The target is a Nif11 domain-containing protein from Rubrobacteraceae, and the binder is a nanobody. Residue numbers simply count along each chain as shown.

Target sequence: MERQEGTGGYRRDEALMAVARLSISDADFLRGMKRDPASTLWQYGFALSPQEMREAEDFLGNRRDAGDDDIREDLEREIRASAERRIWNN

Starting nanobody sequence: QVQLVETGGGLVQAGGSLRLSCAASGSTSSILMVGWFRQAPGKEREFVATITVAEGYTYYADSVKGRFTISRDNGKNMVYLQMHSLKPEDTAIYYCAARLEGYYSPDDKNLYWGQGTQVTVSS

This is the structural model for those sequences.
């Protein structure tokens, strides 16, 4: 089911990208996601599917020893790659 | 505006079960997600579980996984926390909270809390 902003719906395929973008721009959000993703997503009002949550947790778990700047660089690459795939593959 | 009222708290023996209810009223069409939190004496409030209203996705704190289940009714105005295998460590005031759609900041203006219901688990 699809949710739209302001009218009770929202495009579901954008939720994980919004989380990624906020992780890049908000250090407190990134630290929260590394510590307790479910609590942090609730605190900021993000609704992820179980698959999206697993993707986010796997991404951060594979990088638990990385510095924040390295994580942000990886997120930038993922955002760019995902946007290219969305436009041309769907 | 959203108003939340918790019911179902009480005294229960360890190993027992309780079901908490959270009734939402007011401008409920904007609720994105509902969560349960708890606060034991002398401790900070901690996350327990959340459910997304439109999709029904659920998430749990590690300390309650497998023991607690959050759910909602067909009308989406009632949210439940079914608690099984209760431990003395679960003793706390339990709060339900609602977050409204369209907010990405940890801003209390889009966050509504109930008054809380006491759960006491005796050994």
């Amino acid at each position: 089911m699809e949710r739209q902003e302001g009218t009770g719906g929202y495009r579901r395929d954008e939720a994980l990208m919004a989380v990624a973008r906020l992780s890049i721009s908000d250090a407190d959000f990134l630290r929260g996601m590394k510590r307790d993703p479910a609590s942090t997503l609730w605190q900021y009002g993000f609704a992820l599917s179980p698959q999206e949550m697993r993707e986010a947790e796997d991404f951060l778990g594979n990088r638990r020893d990385a510095g924040d700047d390295d994580i942000r660089e990886d997120l930038e690459r993922e955002i760019r790659a995902s946007a290219e795939r969305r436009i041309w593959n769907n | 505006q959203v108003q939340l009222v918790e019911t179902g708290g009480g005294l229960v023996q360890a190993g027992g079960s309780l079901r908490l209810s959270c009734a939402a009223s007011g401008s409920t069409s904007s609720i994105l997600m509902v969560g349960w939190f708890r606060q034991a004496p002398g401790k900070e409030r901690e996350f327990v579980a959340t459910i997304t209203v439109a999709e029904g996705y659920t998430y749990y704190a590690d300390s309650v996984k497998g023991r607690f289940t959050i759910s909602r009714d067909n009308g989406k105005n009632m949210v439940y926390l079914q608690m099984h295998s209760l431990k003395p460590e679960d003793t706390a005031i339990y709060y339900c909270a609602a977050r409204l759609e369209g907010y990405y900041s940890p801003d209390d203006k889009n966050l509504y809390w109930g008054q809380g219901t006491q759960v006491t688990v005796s050994s």

Every structure and every verdict on binding below comes from computer modelling, not from a laboratory measurement.

## Tyr57Trp

In CDR2 of the nanobody, Tyr57 lies against Leu48, Ser49 and Pro50 of the target. What happens when this aromatic residue is exchanged for a larger one, tryptophan?

Predicted binding is stronger, and Trp57 joins the parent sequence. The new side chain keeps all three contacts and adds one with target Ala47. The likely reason is size: the broader ring system covers more of this mostly nonpolar patch. Because this is the only edit, the gain can be assigned to it.

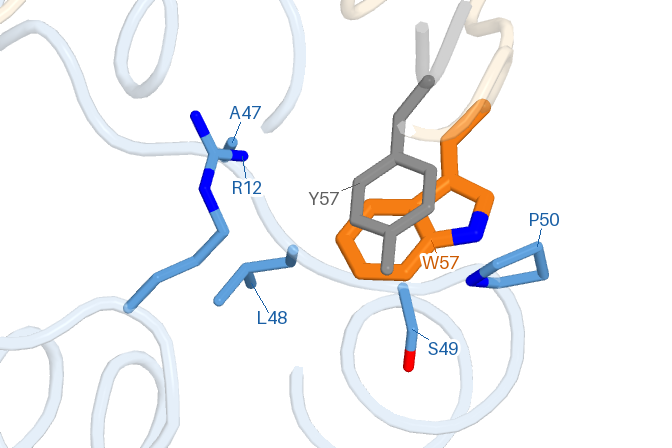
Close-up of Tyr57Trp, with the old side chain in gray, the new one in orange and target residues Arg12, Ala47, Leu48, Ser49 and Pro50 in blue. These views use one predicted model apiece and draw its polar contacts as dashes; the description keeps to bonds found in a majority of the models.

## Glu55Arg with Tyr104Gly

Glu55, in CDR2, makes slight contact with target Arg12. Tyr104, in CDR3, rests on target Gly9 and Tyr10. How does the design fare if Glu55 becomes arginine and Tyr104 becomes glycine?

This design is predicted to bind worse than the parent sequence, so neither edit is kept. Arg55 has no lasting contact with the target, and Gly104 only grazes Leu22, Tyr44 and Phe46. One plausible cause is that glycine has no side chain to replace the tyrosine ring. Arg55 also puts a positive charge where a negative one faced Arg12, and the two effects can't be separated here.

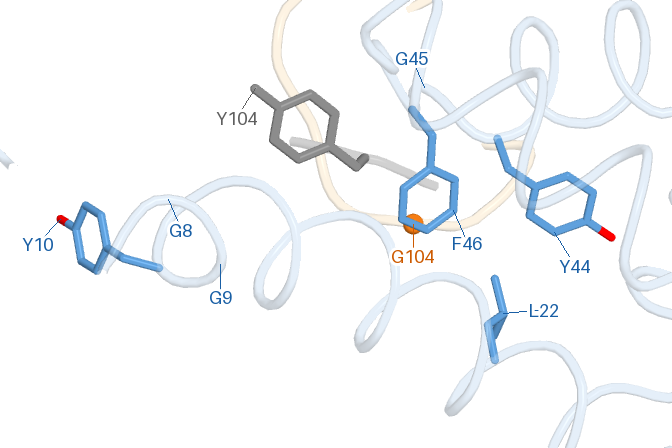
Close-up of Tyr104Gly, with target residues Gly8, Gly9, Tyr10, Leu22, Tyr44, Gly45 and Phe46.

## Gly35Thr with Tyr59Thr

Gly35, in CDR1, lightly touches target Trp42. Tyr59, in CDR2, uses its side chain to hydrogen-bond to the backbone of target Leu48 and Ser49, and it also lies against Met53. Can threonine serve at both positions?

The pair is strongly disfavored by the calculation, and the parent sequence stays as it is. The model gives no reliable placement for the edited nanobody, so new contacts can't be read. Threonine keeps a hydroxyl but is much smaller than tyrosine and has no ring, which may leave the contacts of Tyr59 unfilled. The added bulk at position 35 could matter as well.

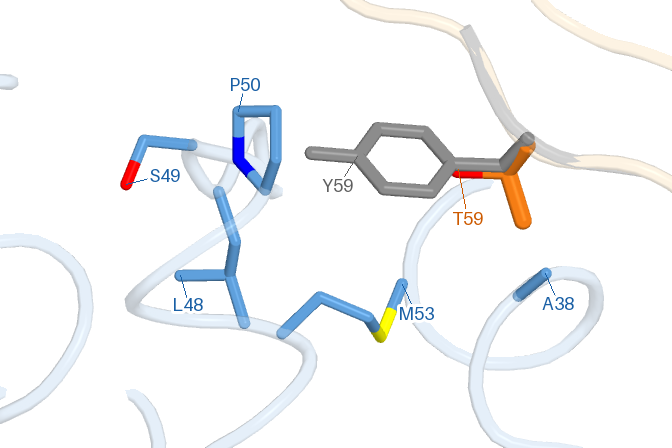
Close-up of Tyr59Thr, laid onto the earlier design's pose, with target residues Ala38, Leu48, Ser49, Pro50 and Met53.

## Ser105Ala

Ser105, in CDR3, has slight contact with target Gln43 and Tyr44. Does removing its hydroxyl, by changing it to alanine, alter binding?

The calculation sees essentially no difference, and serine stays in the parent sequence. In the new model, the backbone of residue 105 hydrogen-bonds to the backbone of target Tyr44. That kind of bond doesn't use the side chain, so the serine hydroxyl probably contributes little here.

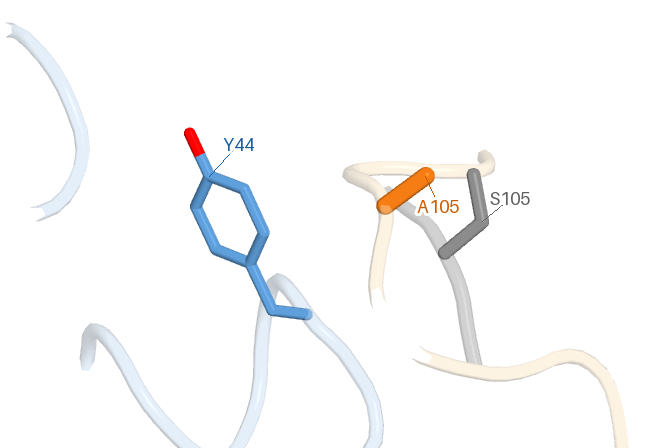
Close-up of Ser105Ala, with target residue Tyr44.

## Leu32Glu with Tyr104Pro

Leu32, in CDR1, brushes target Gly45, while Tyr104, in CDR3, rests on target Gly9 and Tyr10. What if the leucine becomes a charged glutamate and the tyrosine becomes a proline?

Predicted binding is about the same as for the parent sequence, which is left unchanged. Glu32 lightly touches Tyr10, Gly45 and Ala47, and Pro104 meets Tyr10 and Phe46. Proline is itself nonpolar, so it may preserve enough contact with these aromatic residues. A small gain from one edit could also be hiding a small loss from the other.

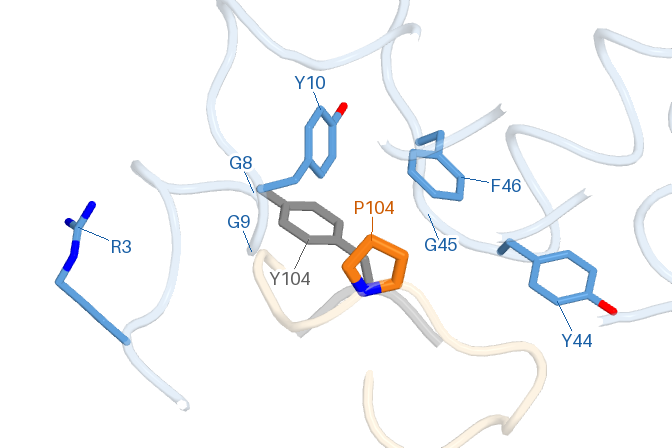
Close-up of Tyr104Pro, with target residues Arg3, Gly8, Gly9, Tyr10, Tyr44, Gly45 and Phe46.

## Met33Asn with Trp57Tyr

Met33, in CDR1, sits against target Trp42 and Ala47. Trp57 covers Ala47, Leu48, Ser49 and Pro50. How does the design do with asparagine at 33 and the original tyrosine back at 57?

It is expected to bind far worse, and both edits are dropped. No trustworthy arrangement emerges from the model, so the new contacts stay unknown. Asparagine is polar, a poor match for the nonpolar surroundings of Met33, and this may be the main problem. Returning to Tyr57 probably adds to the loss, since Trp57 alone was favored over it.

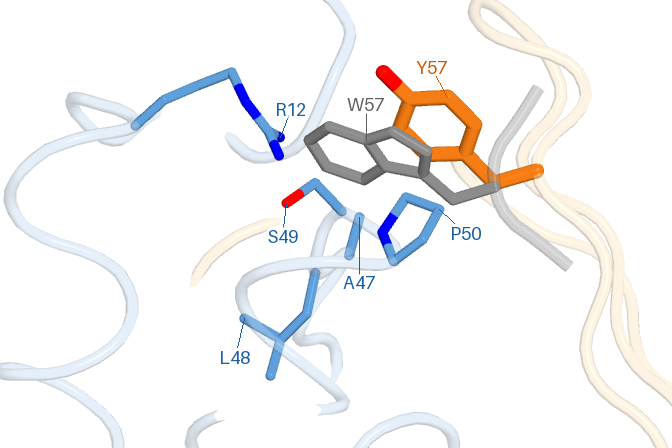
Close-up of Trp57Tyr, with target residues Arg12, Ala47, Leu48, Ser49 and Pro50.

## Met33Tyr with Pro106Val

Met33 again touches target Trp42 and Ala47, and Pro106, in CDR3, lies against target Tyr44. Would a tyrosine at 33 and a valine at 106 suit these neighbors?

The calculation puts this design far below the parent sequence, which carries on unaltered. The pose is too uncertain to show what either new side chain touches. Tyrosine is bulkier and more rigid than methionine and may not fit the same space. With two edits made together, though, the blame can't be assigned.

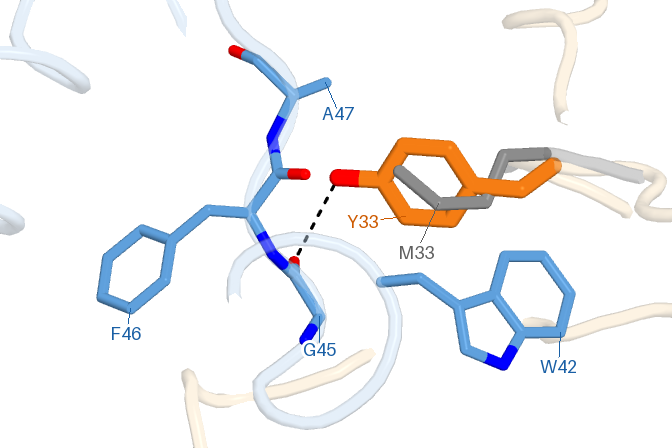
Close-up of Met33Tyr, with target residues Trp42, Gly45, Phe46 and Ala47.

## Glu101Tyr with Pro106Lys

Both edits fall in CDR3. Glu101 lies near target Arg3, a residue of opposite charge, and Pro106 rests on target Tyr44. What follows from a tyrosine at 101 and a lysine at 106?

The pair is predicted to improve binding, and both edits enter the parent sequence. Tyr101 now meets target Tyr10, while Lys106 keeps the contact with Tyr44. Elsewhere, Leu32 gains contacts with Tyr10 and Ala47, and Arg99 gains one with Gly45. Aromatic contact between Tyr101 and Tyr10 may outweigh the lost attraction to Arg3, but the two edits aren't tested apart.

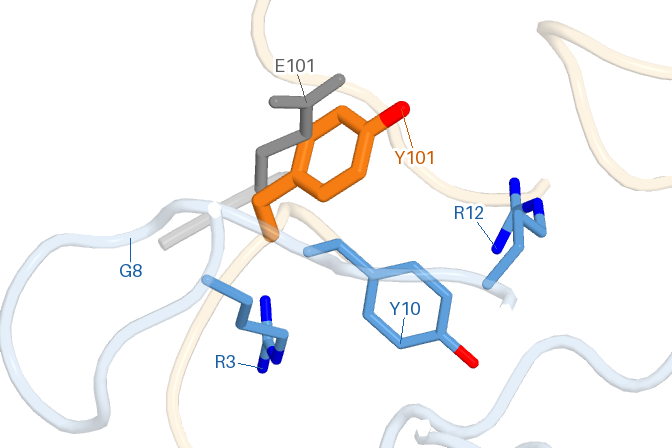
Close-up of Glu101Tyr, with target residues Arg3, Gly8, Tyr10 and Arg12.

## Met33Val with Tyr104Asn

Met33 touches target Trp42 and Ala47. Tyr104 now lies against Tyr10, Ala18 and Phe46. Can a shorter nonpolar residue at 33 and a small polar one at 104 hold the same ground?

Predicted binding is much weaker, so the parent sequence keeps Met33 and Tyr104. Val33 still reaches Trp42 but not Ala47, and Asn104 has only slight contact with Leu22, Tyr44 and Phe46. Contacts from Leu32 and Tyr101 to Tyr10 vanish too, along with the backbone hydrogen bond between Ser105 and Tyr44. Both new side chains are smaller, which probably leaves the interface less well filled.

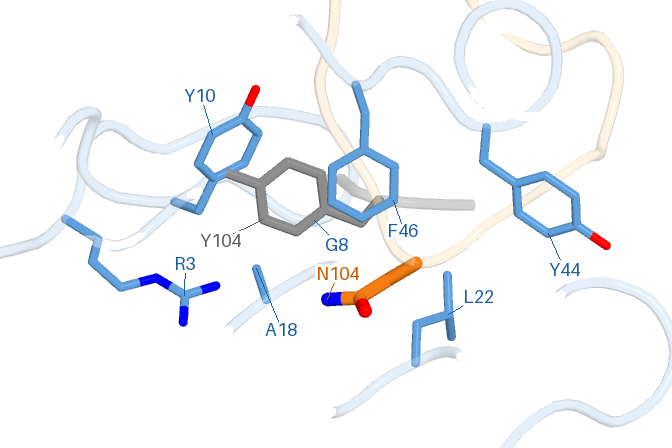
Close-up of Tyr104Asn, with target residues Arg3, Gly8, Tyr10, Ala18, Leu22, Tyr44 and Phe46.

## Trp57Ser with Tyr104Phe

Trp57 contacts target Arg12, Leu48, Ser49 and Pro50, and Tyr104 contacts Tyr10, Ala18 and Phe46. What does the design lose or gain if position 57 becomes serine and Tyr104 gives up only its hydroxyl?

This combination is expected to hurt binding badly, and neither edit is carried forward. The nanobody shifts on the target. The Ser57 side chain hydrogen-bonds to the backbone of Leu48 and touches Pro50, while Phe104 meets Met1, Ala18 and Phe46. Serine can't cover the area that tryptophan does, a likely source of the loss, although the part played by Phe104 remains unclear.

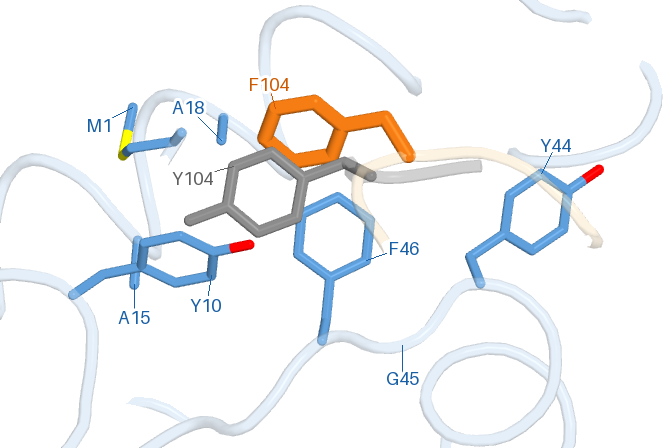
Close-up of Tyr104Phe, with target residues Met1, Tyr10, Ala15, Ala18, Tyr44, Gly45 and Phe46.

## Thr50Tyr with Tyr59Arg

Thr50, in CDR2, lightly touches target Trp42. Tyr59 hydrogen-bonds through its side chain to the backbone of Leu48 and Ser49 and rests on Met53. Is a larger residue at 50, paired with a charged one at 59, an improvement?

The design is predicted to bind worse, and the parent sequence remains in place. The edited residues do find partners: Tyr50 touches Ala38 and Trp42, and Arg59 touches Ala38 and Met53 and forms a salt bridge with target Glu57. However, the hydrogen bonds from Tyr59 are gone, and the new charge pair may not make up for them. Leu32 and Tyr104 also lose contact with Tyr10.

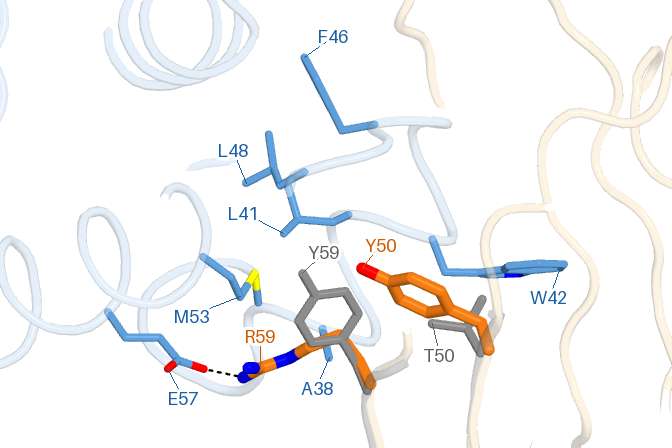
Close-up of Tyr59Arg and Thr50Tyr, with target residues Ala38, Leu41, Trp42, Phe46, Leu48, Met53 and Glu57.

## Tyr103Pro with Leu111Ile

These are two more CDR3 positions. Tyr103 barely reaches target Tyr44, and Leu111 lies against target Trp42. What is the effect of proline at 103 and isoleucine at 111?

Predicted binding is stronger, and the parent sequence takes on both edits. The direct contacts hardly change: Pro103 still skims Tyr44, and Ile111 still covers Trp42. The differences appear elsewhere, where Met33 gains contact with Gly45, Thr50 gains packing and a hydrogen bond with Trp42, and Arg99 loses its packing against Gln43. The edited residues' own contacts don't explain the gain, nor do they show which edit matters.

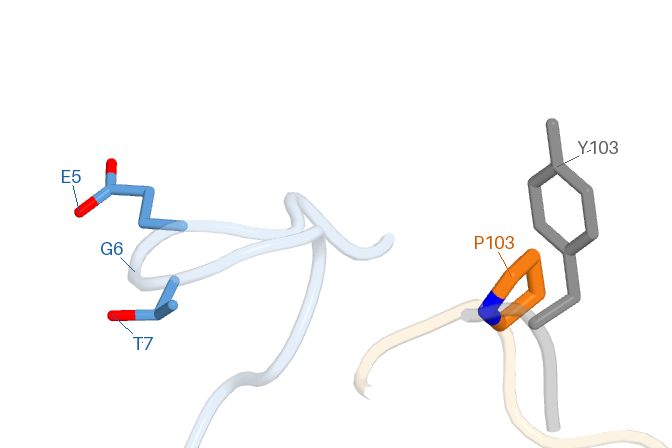
Close-up of Tyr103Pro, with target residues Glu5, Gly6 and Thr7.

## Tyr59Leu with Arg99Leu

Tyr59 hydrogen-bonds to the backbone of Leu48 and Ser49 and touches Met53. Arg99, in CDR3, uses its side chain to hydrogen-bond to the backbone of Trp42, Gln43 and Tyr44, and also lies against Trp42 and Gly45. Could leucine replace both?

The calculation strongly disfavors the exchange, so both original residues stay. The model doesn't settle on a clear pose. Leucine is nonpolar and can't form the side-chain hydrogen bonds that Tyr59 and Arg99 supply, which is a reasonable explanation for the drop.

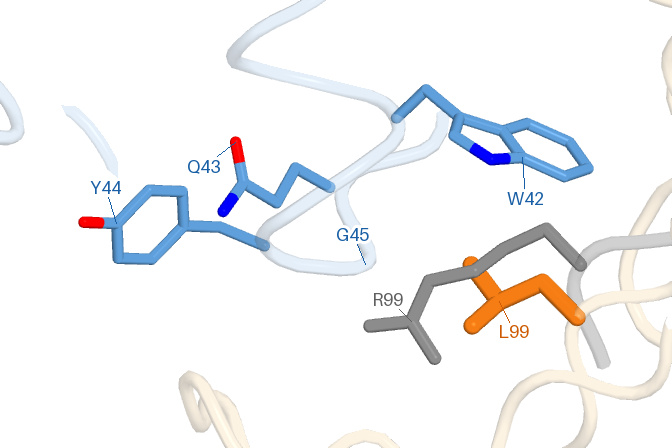
Close-up of Arg99Leu, with target residues Trp42, Gln43, Tyr44 and Gly45.

## Met33Ile with Ser105Thr

Met33 now touches Trp42, Gly45, Phe46 and Ala47 of the target, and the backbone of Ser105 hydrogen-bonds to that of Tyr44. Do two close relatives, isoleucine and threonine, change the picture?

Binding is predicted to be about equal, and the parent sequence is kept. Ile33 holds Trp42 and Ala47 but gives up Gly45 and Phe46, and Thr105 keeps the backbone bond. Thr50 loses its hydrogen bond to Trp42, while Lys106 and Ile111 gain contact with Gln43, and Trp113 with Trp42. Isoleucine is nonpolar like methionine, which may be why the exchange is tolerated.

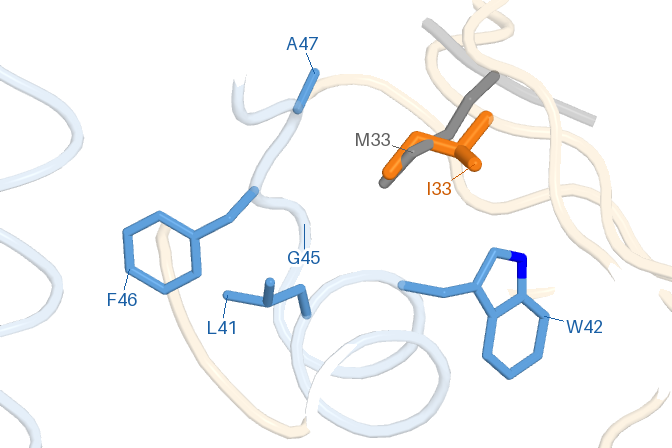
Close-up of Met33Ile, with target residues Leu41, Trp42, Gly45, Phe46 and Ala47.

## Met33Leu with Arg99Leu

Met33 has the same four neighbors as before, and Arg99 still hydrogen-bonds to the backbone of Trp42, Gln43 and Tyr44. What becomes of the design when both turn into leucine?

It is predicted to bind far worse, and the parent sequence doesn't change. No dependable pose is available to show the new contacts. Leu33 is nonpolar like methionine, so the loss of arginine's charge and hydrogen bonds is the more likely culprit, though the pairing leaves this unproven.

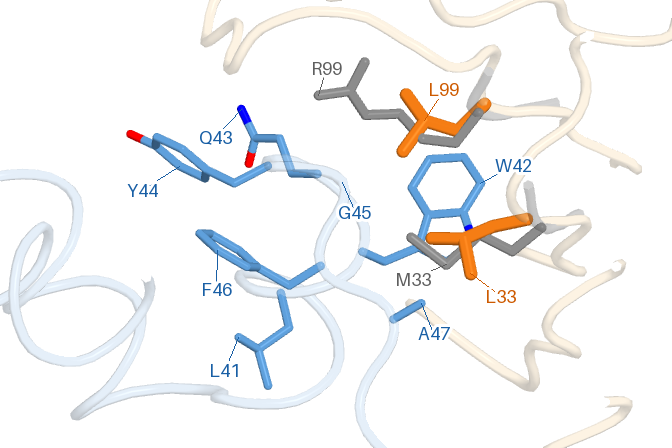
Close-up of Met33Leu and Arg99Leu, with target residues Leu41, Trp42, Gln43, Tyr44, Gly45, Phe46 and Ala47.

## Met33Pro with Arg99Lys

This time Met33 becomes proline and Arg99 becomes lysine, which keeps the positive charge. The old residues have the contacts just described. Is that charge enough?

Predicted binding is much weaker, and both edits are set aside. Lys99 stays close to Trp42, Gln43, Tyr44 and Gly45, but its side chain hydrogen-bonds only to the backbone of Gln43. Pro33 just grazes Trp42. Contacts made by Leu32, Thr50 and Ser105 are lost as well. Lysine's simpler side chain may not match arginine's hydrogen bonding, and Pro33 may do harm of its own.

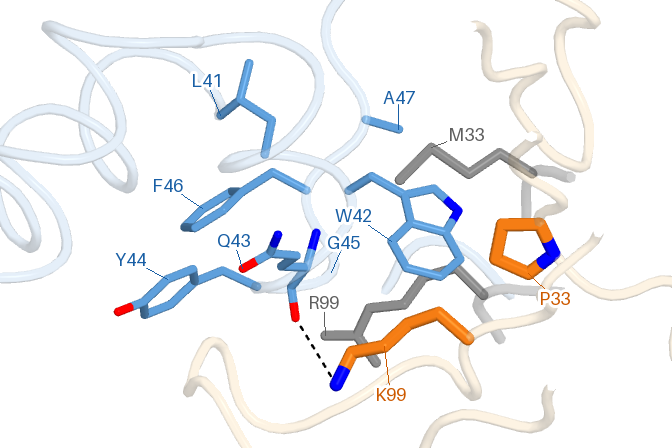
Close-up of Arg99Lys and Met33Pro, with target residues Leu41, Trp42, Gln43, Tyr44, Gly45, Phe46 and Ala47.

## Leu32Pro with Gly102Ser

Leu32 lies against target Ala47, and Gly102, in CDR3, has no lasting contact with the target. What do proline at 32 and serine at 102 bring?

The two edits are predicted to impair binding, and the parent sequence stands. Pro32 loses touch with the target, while Ser102 only skims Tyr44 and Gly45. Met33 and Thr52 also lose contact with Ala47, and Arg99 loses its hydrogen bond to the backbone of Tyr44. Proline's smaller nonpolar surface may be part of the reason.

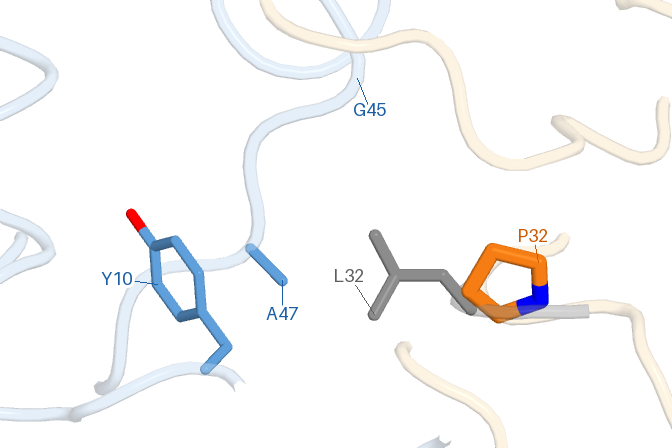
Close-up of Leu32Pro, with target residues Tyr10, Gly45 and Ala47.

## Met33Asp with Tyr104Phe

Met33 touches Trp42, Gly45, Phe46 and Ala47, and Tyr104 touches Ala18, Gly45 and Phe46. How does the design respond to a negative charge at 33 and the loss of the hydroxyl at 104?

It is strongly disfavored by the calculation, and neither edit is retained. The modelled pose is too unsure to reveal new contacts. A charged aspartate is badly suited to the nonpolar surroundings of Met33, which probably accounts for much of the loss, while the share due to Phe104 can't be told.

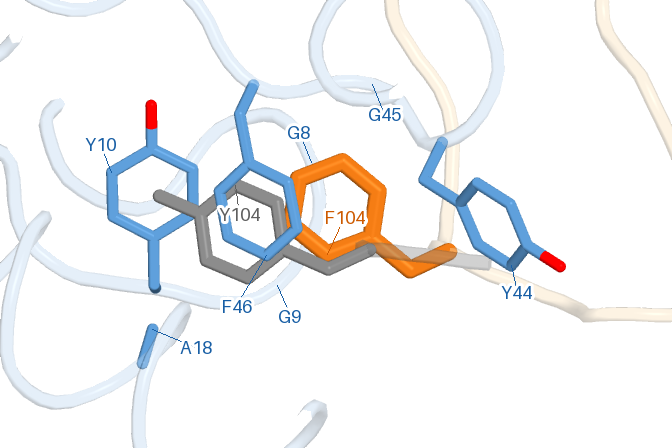
Close-up of Tyr104Phe, with target residues Gly8, Gly9, Tyr10, Ala18, Tyr44, Gly45 and Phe46.

## What this target wants from a binder

The best design overall carries Tyr57Trp, Glu101Tyr, Tyr103Pro, Pro106Lys and Leu111Ile. It is predicted to bind far better than the starting nanobody, though its modelled interface deserves only moderate confidence.

Final nanobody sequence: QVQLVETGGGLVQAGGSLRLSCAASGSTSSILMVGWFRQAPGKEREFVATITVAEGWTYYADSVKGRFTISRDNGKNMVYLQMHSLKPEDTAIYYCAARLYGPYSKDDKNIYWGQGTQVTVSS

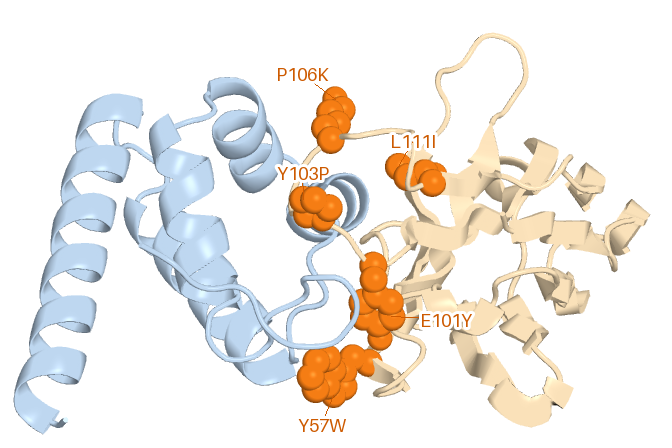
The whole final complex, with the target in pale blue, the binder in pale orange and the side chains that differ from the start as orange spheres.

The predictions favor a broad aromatic residue at 57, over target residues Leu48 to Pro50. Tryptophan beats tyrosine there when tested alone, and serine appears only in a much weaker design.

At 33, they favor a flexible or branched nonpolar side chain against Trp42 and Ala47. Methionine is best supported and isoleucine comes out about level. Asparagine, aspartate, tyrosine, proline, valine and leucine all appear in much weaker designs, but always beside another edit.

Arginine at 99 and tyrosine at 59 both hydrogen-bond to the target's backbone. Every replacement tried at either position accompanies a loss, so the safer course is to keep them, even though none was tested alone.

Position 104 is less clear. Tyrosine is retained, and glycine, asparagine and phenylalanine occur in weaker designs, yet proline occurs in one that is about even. Leucine at 32 is similar: glutamate appears in that same even design, and proline in a weaker one.

Position 105 looks tolerant, since alanine alone changes little. Tyrosine at 101 with lysine at 106, and proline at 103 with isoleucine at 111, are favored as pairs, with each member's share unknown.

Overall, the predictions favor nonpolar and aromatic cover around Trp42 and the stretch from Phe46 to Pro50, supported by side chains that hydrogen-bond to the backbone. They advise against placing charged or polar groups at 33, or shrinking the side chain at 57.